The surface this nanobody covers on its target, a bacterial DNA-binding protein, is made of two loops, part of a helix and several strand segments. It mixes hydrophobic side chains with exposed backbone and a few charged groups.

Target sequence: MFTASDIIHSHTRANLLEDGDLVDVSALAREAGFKMPVAVTRAVWADCVAWSQDDTKRKHVPQDEQGRLWDVLFMARNFAARGGDANRVPFALHRVPREGRGHQARIVTLHMHIGPGDDAEPVITIMQPTED

Starting nanobody: QVQLQESGGGLVQAGGSLRLSCAASGSISSIRVMTWYRQAPGKQREWVATMFPNGKTKYASSVEGRFTLSRDNAKNTVYLQMNSLKPEDTAVYYCNLWTVVDEYWGQGTQVTVSS

In silico complex, binder last:
Amino acid sequence: MFTASDIIHSHTRANLLEDGDLVDVSALAREAGFKMPVAVTRAVWADCVAWSQDDTKRKHVPQDEQGRLWDVLFMARNFAARGGDANRVPFALHRVPREGRGHQARIVTLHMHIGPGDDAEPVITIMQPTED
Amino acid sequence: QVQLQESGGGLVQAGGSLRLSCAASGSISSIRVMTWYRQAPGKQREWVATMFPNGKTKYASSVEGRFTLSRDNAKNTVYLQMNSLKPEDTAVYYCNLWTVVDEYWGQGTQVTVSS
Repeated sequence: MFTASDIIHSHTRANLLEDGDLVDVSALAREAGFKMPVAVTRAVWADCVAWSQDDTKRKHVPQDEQGRLWDVLFMARNFAARGGDANRVPFALHRVPREGRGHQARIVTLHMHIGPGDDAEPVITIMQPTED
Repeated sequence: QVQLQESGGGLVQAGGSLRLSCAASGSISSIRVMTWYRQAPGKQREWVATMFPNGKTKYASSVEGRFTLSRDNAKNTVYLQMNSLKPEDTAVYYCNLWTVVDEYWGQGTQVTVSS
């Protein structure tokens, strides 16, 4: 349930992280070689990163969130070379979908966006193609 | 392998102008964030201005309104137009390039503003 105060806060990066609309993944991103802070959107987390013990049982594929997140970050890093002067770079990876009956990895396209954070520092947001 | 070369520094009287250039050579194959820093003798390196890949710019409060970033993508060059220069702007100016996973620095160019 959102209040007027929550609505006012939803536009800063700090508020998006606090509210869970963005998930900070900078620690693992640094291990993958990123030189700036990285977050993923809630939608990316839910589709490409989240994985429960129940998902393992249903899909018969053992995975975990750290491994799934690593795959996102590794592929984002590998596609970074194609950005040029664009602030939004598409990349692709295979992940086992949490939805449906299939248990095979399927391709998904994500976007890596670079822009200013709340203090003008460069930050990266990994998002779905349809997100702003 | 990317190399950055700054140019355009020099001696100028207070109130004057200079245009710094940072030319990148080699293969630039990723998202590019171009930043100018400066370092006066005995002081820590200070952020001056950043140009993001989409052309958006951000400036330190001490230079906003006086300094302007621009770029020429065909030449892989970023420019820092410095107007209304003050003695406090005296420093070595460094160009920095972030390419997501790599960071490159130029050698620096001296800017000296005399009163």

Residues are numbered sequentially along each chain, not by an antibody scheme. All structures and binding effects here are model predictions, and experiments might show something different.

## Round 1: Ser29 and Lys58

What happens when the binder's Ser29 goes to Tyr and Lys58 to Val? Ser29, in CDR1, only grazes target Ala81, Arg82 and Gly83, while Lys58, in CDR2, rests against Pro116 and Ala120.

The pair scores below the starting design. Tyr29 makes a backbone hydrogen bond with Gly83, but Val58 reaches only Ala120. Losing Pro116 may be the cost, though either mutation could be responsible.

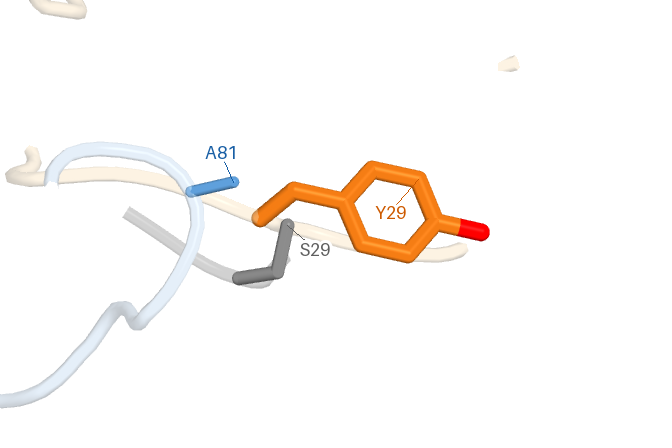
Ser29 to Tyr near target Ala81, with the old side chain gray, the new one orange and target residues blue. Only one of the repeated predictions is pictured each time, with dashes for its possible hydrogen bonds; the text counts only contacts that most of the models share.

## Round 2: Asn54

Binder Asn54, in CDR2, lies against target Asn87. How does Asn54 to Thr fare?

It is computed to be unfavorable. Threonine still touches Asn87, so the contacts leave the loss unexplained, and the starting design remains the running best.

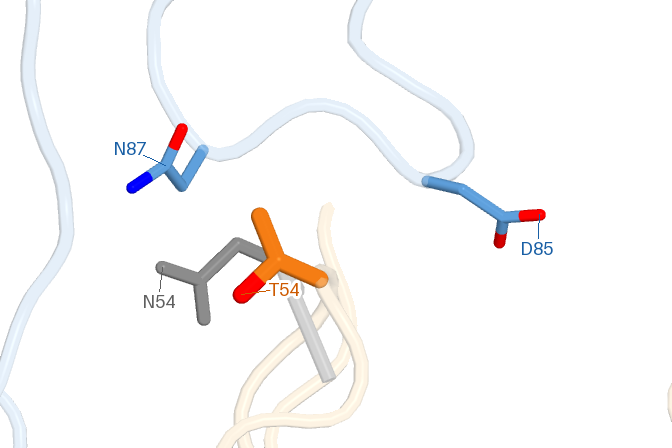
Asn54 to Thr, with target Asp85 and Asn87.

## Round 3: Ser30 and Asn54

Binder Ser30 touches target Ala81, and Asn54 touches Asn87. What comes of Ser30 to Ile together with Asn54 to Asp?

The design scores about level with the running best and is set aside. Ile30 meets Gly83 and Gly84, and Asp54 keeps Asn87. Binder Arg32 gains contacts with Ala86 and Ile114, while Ile31 leaves Val89 and Ile114 and Pro53 leaves Asp85. These shifts may cancel.

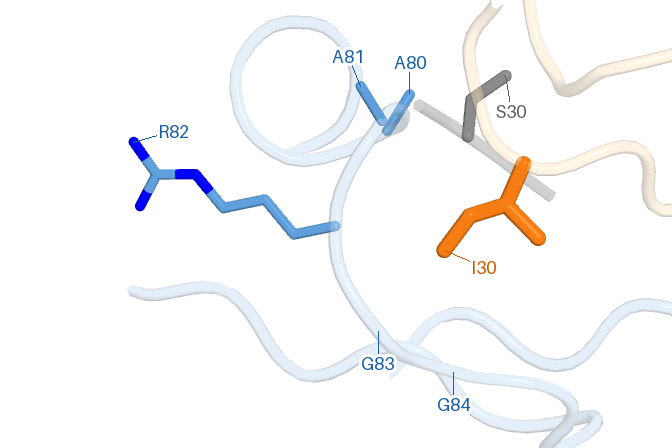
Ser30 to Ile, with target Ala80 through Gly84.

## Round 4: Phe52

The ring of binder Phe52, in CDR2, lies against target Gly115, Pro116 and Pro122. What is the effect of Phe52 to Thr?

The result is a large predicted loss, and the complex can no longer be modelled reliably. Aromatic rings stack well against prolines and glycine backbone, a surface that a small polar side chain probably cannot cover.

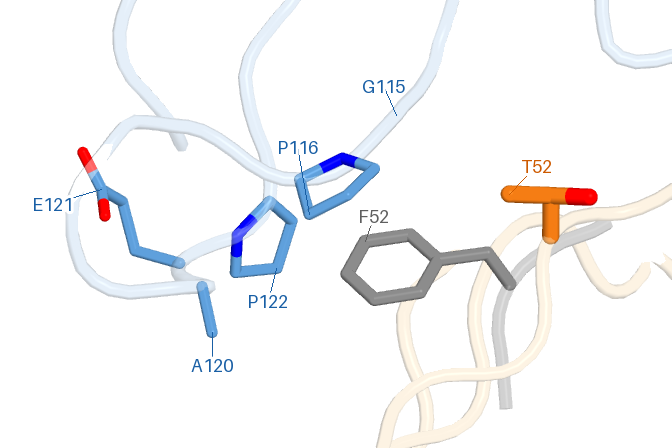
Phe52 to Thr, with target Gly115, Pro116 and Ala120 through Pro122.

## Round 5: Trp98

Binder Trp98, in CDR3, leans on target Lys35 and Met36. How does the complex respond to Trp98 to Gly?

The mutation is predicted to stabilize the complex and enters the running best. Gly98 hardly reaches Met36; elsewhere, binder Ser30 gains target Gly83 and Pro53 loses Asp85. Perhaps the bulky ring hinders the fit, or glycine lets CDR3 bend more comfortably.

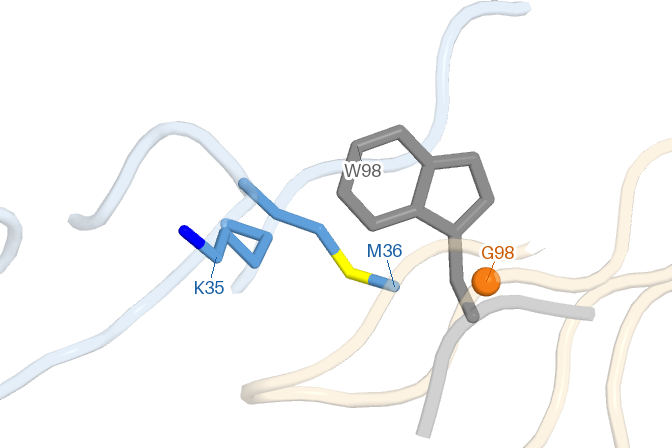
Trp98 to Gly, with target Lys35 and Met36.

## Round 6: Asn54 and Thr99

What follows from Asn54 to Leu with Thr99 to Tyr? Binder Asn54 now touches target Asn87 and shares a backbone hydrogen bond with Asp85, while Thr99 just brushes Lys35 and Met36.

Predicted binding is essentially unchanged, and neither mutation is kept. Leu54 holds both partners, and Tyr99 finds no lasting one. Binder Arg71 gains a salt bridge with Asp85, but Ile31 slips off Val89 and Ile114, which may offset it.

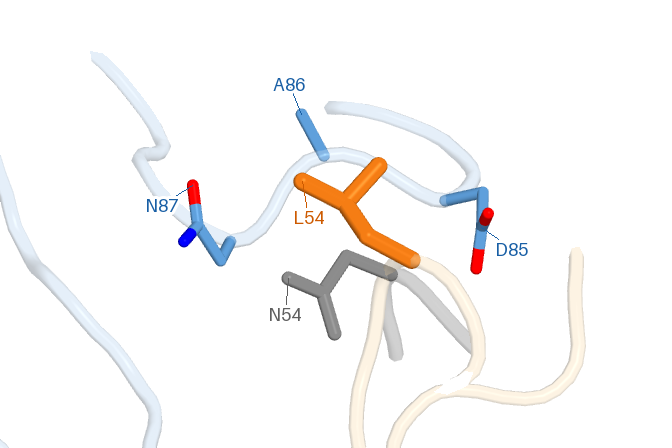
Asn54 to Leu, with target Asp85, Ala86 and Asn87.

## Round 7: Phe52 and Val101

Binder Phe52 covers target Gly115, Pro116 and Pro122, and Val101, in CDR3, touches Gly33 and Arg77. Where do Phe52 to Val and Val101 to Thr leave the design?

It scores far below the running best, with no trustworthy model of the bound state. Round 4 makes the missing ring the likelier cause, although Thr101 may contribute.

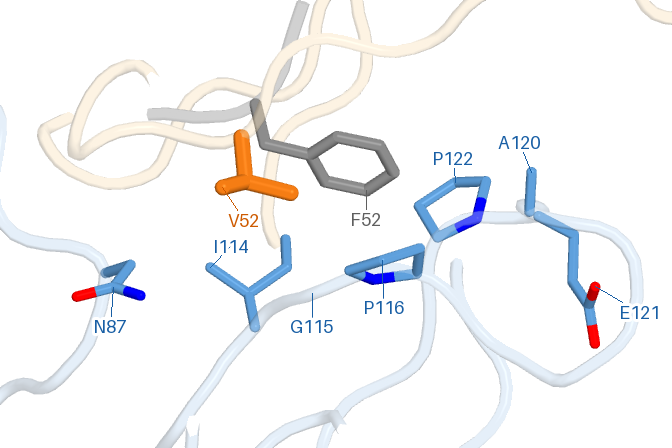
Phe52 to Val, with target Asn87, Ile114 through Pro116 and Ala120 through Pro122.

## Round 8: Ser30

Binder Ser30 now hydrogen bonds to the backbone of target Ala80 and touches Arg82 and Gly83. What does Ser30 to Lys do?

It is computed to be neutral and is not carried forward. Lys30 makes no persistent target contact, which suggests that the serine contributes little in this arrangement of the loop.

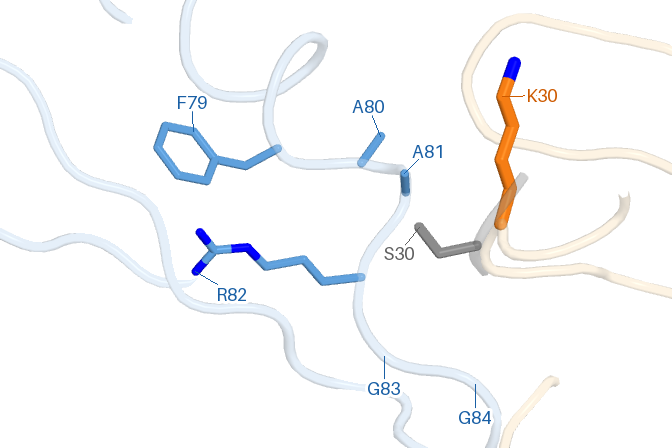
Ser30 to Lys, with target Phe79 through Gly84.

## Round 9: Ile31

Binder Ile31, in CDR1, sits among target Ala80, Val89 and Ile114. How does Ile31 to Leu compare?

The leucine variant is expected to be a stronger binder and becomes the running best. Leu31 keeps Val89 and Ile114, leaves Ala80, and reaches Asn87 and Met112. Branching farther from the backbone probably suits this hydrophobic patch, even though binder Ser30 loses Gly83 and Val101 loses Gly33.

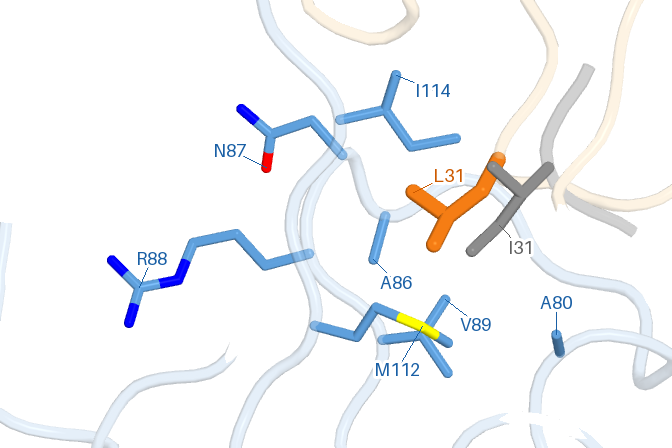
Ile31 to Leu, with target Ala80, Ala86 through Val89, Met112 and Ile114.

## Round 10: Val33

What does the model make of Val33 to Met? This CDR1 valine rests on target Pro122.

The mutation is predicted to destabilize the complex substantially. Met33 keeps Pro122 and adds Met36 and Ile114, but binder Phe52 loses Glu121, Lys56 loses Pro116 and Val100 loses Met112. The longer side chain may be wedging its neighbors away from the target.

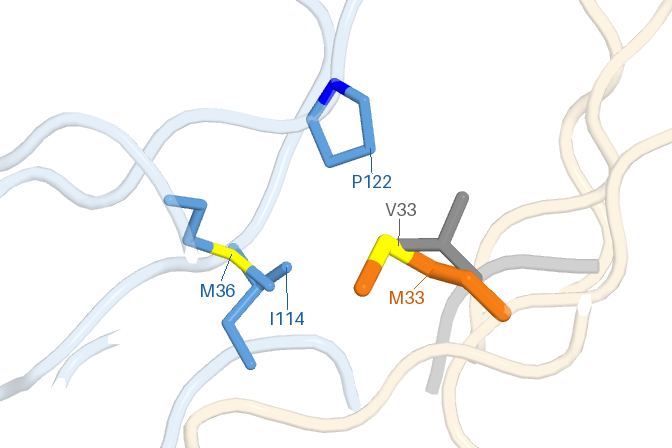
Val33 to Met, with target Met36, Ile114 and Pro122.

## Round 11: Ser30

In the running best, binder Ser30 touches target Gly84. What is the outcome of Ser30 to Arg?

The two score about the same, so serine stays. Arg30 only skims Gly83, Gly84 and Ala86. As with lysine, the long charged side chain seems to find little to hold.

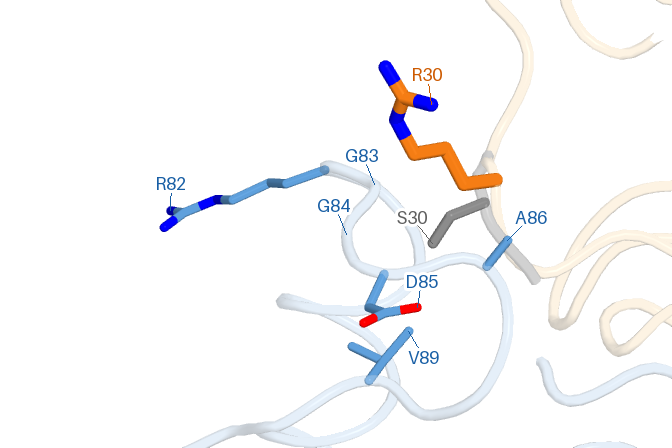
Ser30 to Arg, with target Arg82 through Ala86 and Val89.

## Round 12: Pro53 and Asn54

Binder Pro53, in CDR2, contacts target Asn87 and Ile114, and Asn54 also touches Asn87. How do Pro53 to Ile and Asn54 to Asp perform together?

They bring a predicted gain, and both join the running best. Ile53 lies along Asp85, Ala86 and Asn87, while Asp54 keeps Asn87. Binder Ser30 gains hydrogen bonds to the backbone of Asp85 and Ala86, although Ser29 loses one to Ala80. A closer fit to this target loop may explain the gain, but neither mutation is tested alone.

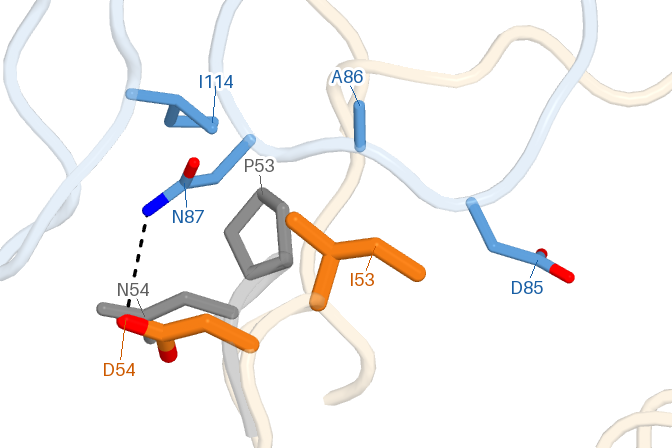
Pro53 to Ile and Asn54 to Asp, with target Asp85, Ala86, Asn87 and Ile114.

## Round 13: Ile28 and Ser30

Binder Ile28 lightly touches target Gly83 and Gly84. Ser30 now lies against both, hydrogen bonds through its side chain to the backbone of Gly84, Asp85 and Ala86, and shares a backbone bond with Arg82. What results from Ile28 to Ser with Ser30 to Ala?

The pair is computed to be strongly unfavorable. Ser28 stays peripheral, and Ala30 keeps the Arg82 bond and Gly84 contact but has no hydroxyl for the other bonds. Serine may matter more now that it engages the loop so closely, though the loss of Ile28 could also be to blame.

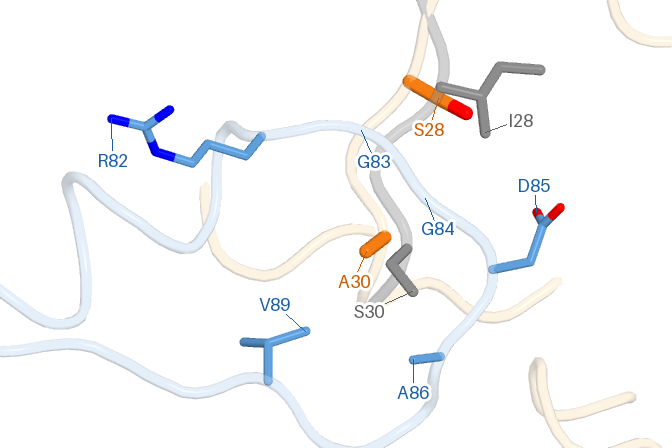
Ser30 to Ala and Ile28 to Ser, with target Arg82 through Ala86 and Val89.

## Round 14: Val101

Binder Val101 leans against target Arg77, in the helix. What does Val101 to Ile change?

Predicted binding holds steady, and valine is retained. Ile101 touches the same arginine, so its extra carbon apparently fits without adding anything useful.

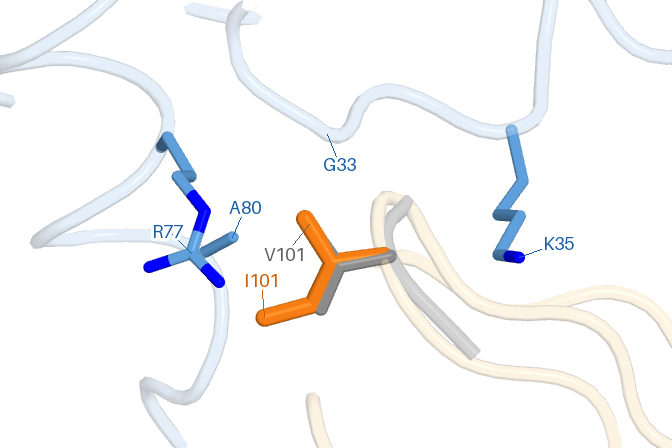
Val101 to Ile, with target Gly33, Lys35, Arg77 and Ala80.

## Round 15: Val101

With binder Val101 still against target Arg77, how does Val101 to Asp turn out?

This variant is expected to be a much weaker binder. Asp101 forms a salt bridge with Arg77, but binder Ser30 loses its hydrogen bonds to Gly84, Asp85 and Ala86. The charge pair may shift the whole binder, or fail to repay the cost of stripping water from aspartate.

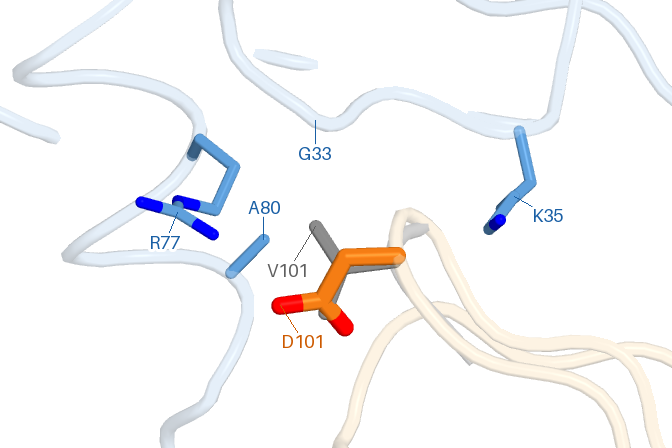
Val101 to Asp, with target Gly33, Lys35, Arg77 and Ala80.

## Round 16: Phe52

What is the result of Phe52 to Leu, where the binder meets target Gly115, Pro116 and Pro122?

It scores far below the running best, and its placement on the target becomes uncertain. Leucine is sizeable and hydrophobic, yet fares like threonine and valine, so the flat aromatic face is probably what matters.

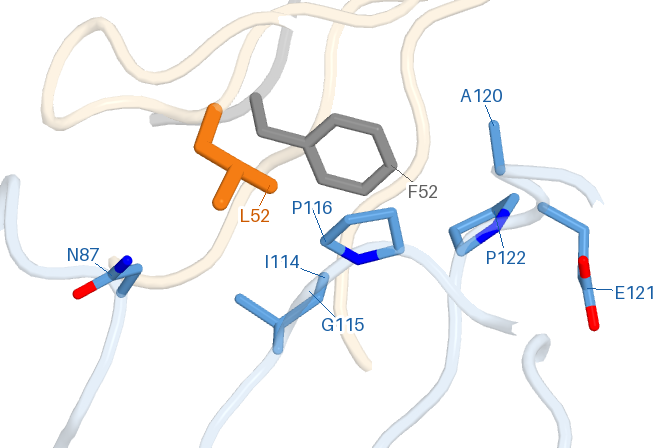
Phe52 to Leu, with target Asn87, Ile114 through Pro116 and Ala120 through Pro122.

## Round 17: Val100

Binder Val100, in CDR3, nestles against target Phe34 and Ala80 and shares a backbone hydrogen bond with Lys35. How does Val100 to Phe fare?

The predicted loss is large, and no dependable bound structure emerges. The ring is probably too big for this space and may pull the backbone away from Lys35.

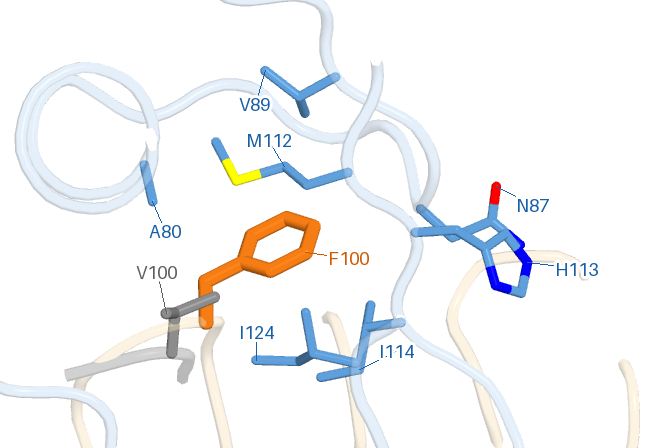
Val100 to Phe, with target Ala80, Asn87, Val89, Met112 through Ile114 and Ile124.

## The overall best

The design from round 12 is the best overall, carrying Ile31 to Leu, Pro53 to Ile, Asn54 to Asp and Trp98 to Gly. It scores far above the start, and its interface is modelled with confidence.

Final nanobody: QVQLQESGGGLVQAGGSLRLSCAASGSISSLRVMTWYRQAPGKQREWVATMFIDGKTKYASSVEGRFTLSRDNAKNTVYLQMNSLKPEDTAVYYCNLGTVVDEYWGQGTQVTVSS

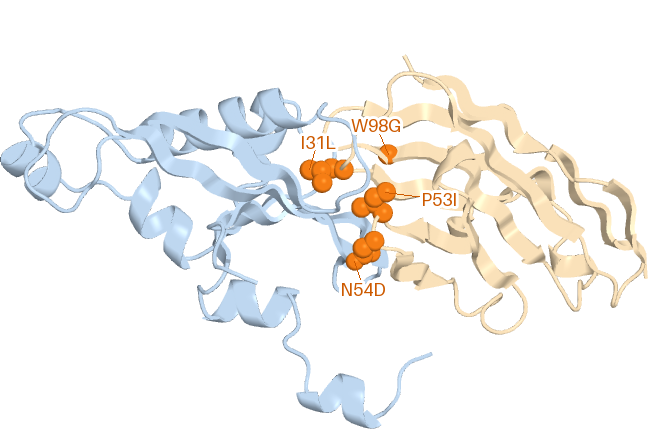
The whole final complex, with the target pale blue, the binder pale orange and the side chains that differ from the start as orange spheres.

## What this target wants

The predictions favor an aromatic ring at binder position 52, over target Gly115, Pro116 and Pro122, and leucine at 31, in the patch formed by Val89, Met112 and Ile114. Compact valines suit position 33, against Pro122, and position 100, against Phe34 and Ala80. Valine or isoleucine serves at 101, beside Arg77, and glycine is preferred to tryptophan at 98.

Along the target loop from Arg82 to Asn87, the favored combination is Ile53 and Asp54 with Ser30, whose hydroxyl bonds to exposed backbone. In the final model, binder Arg32 adds a salt bridge with target Asp85, and Lys58 retains its contact with Pro116 and Ala120.

The predictions argue against removing the ring at 52, adding bulk at 33 or 100, or placing threonine at 54 or aspartate at 101. On this surface, fit appears to count for more than an added contact or an inviting charge pair.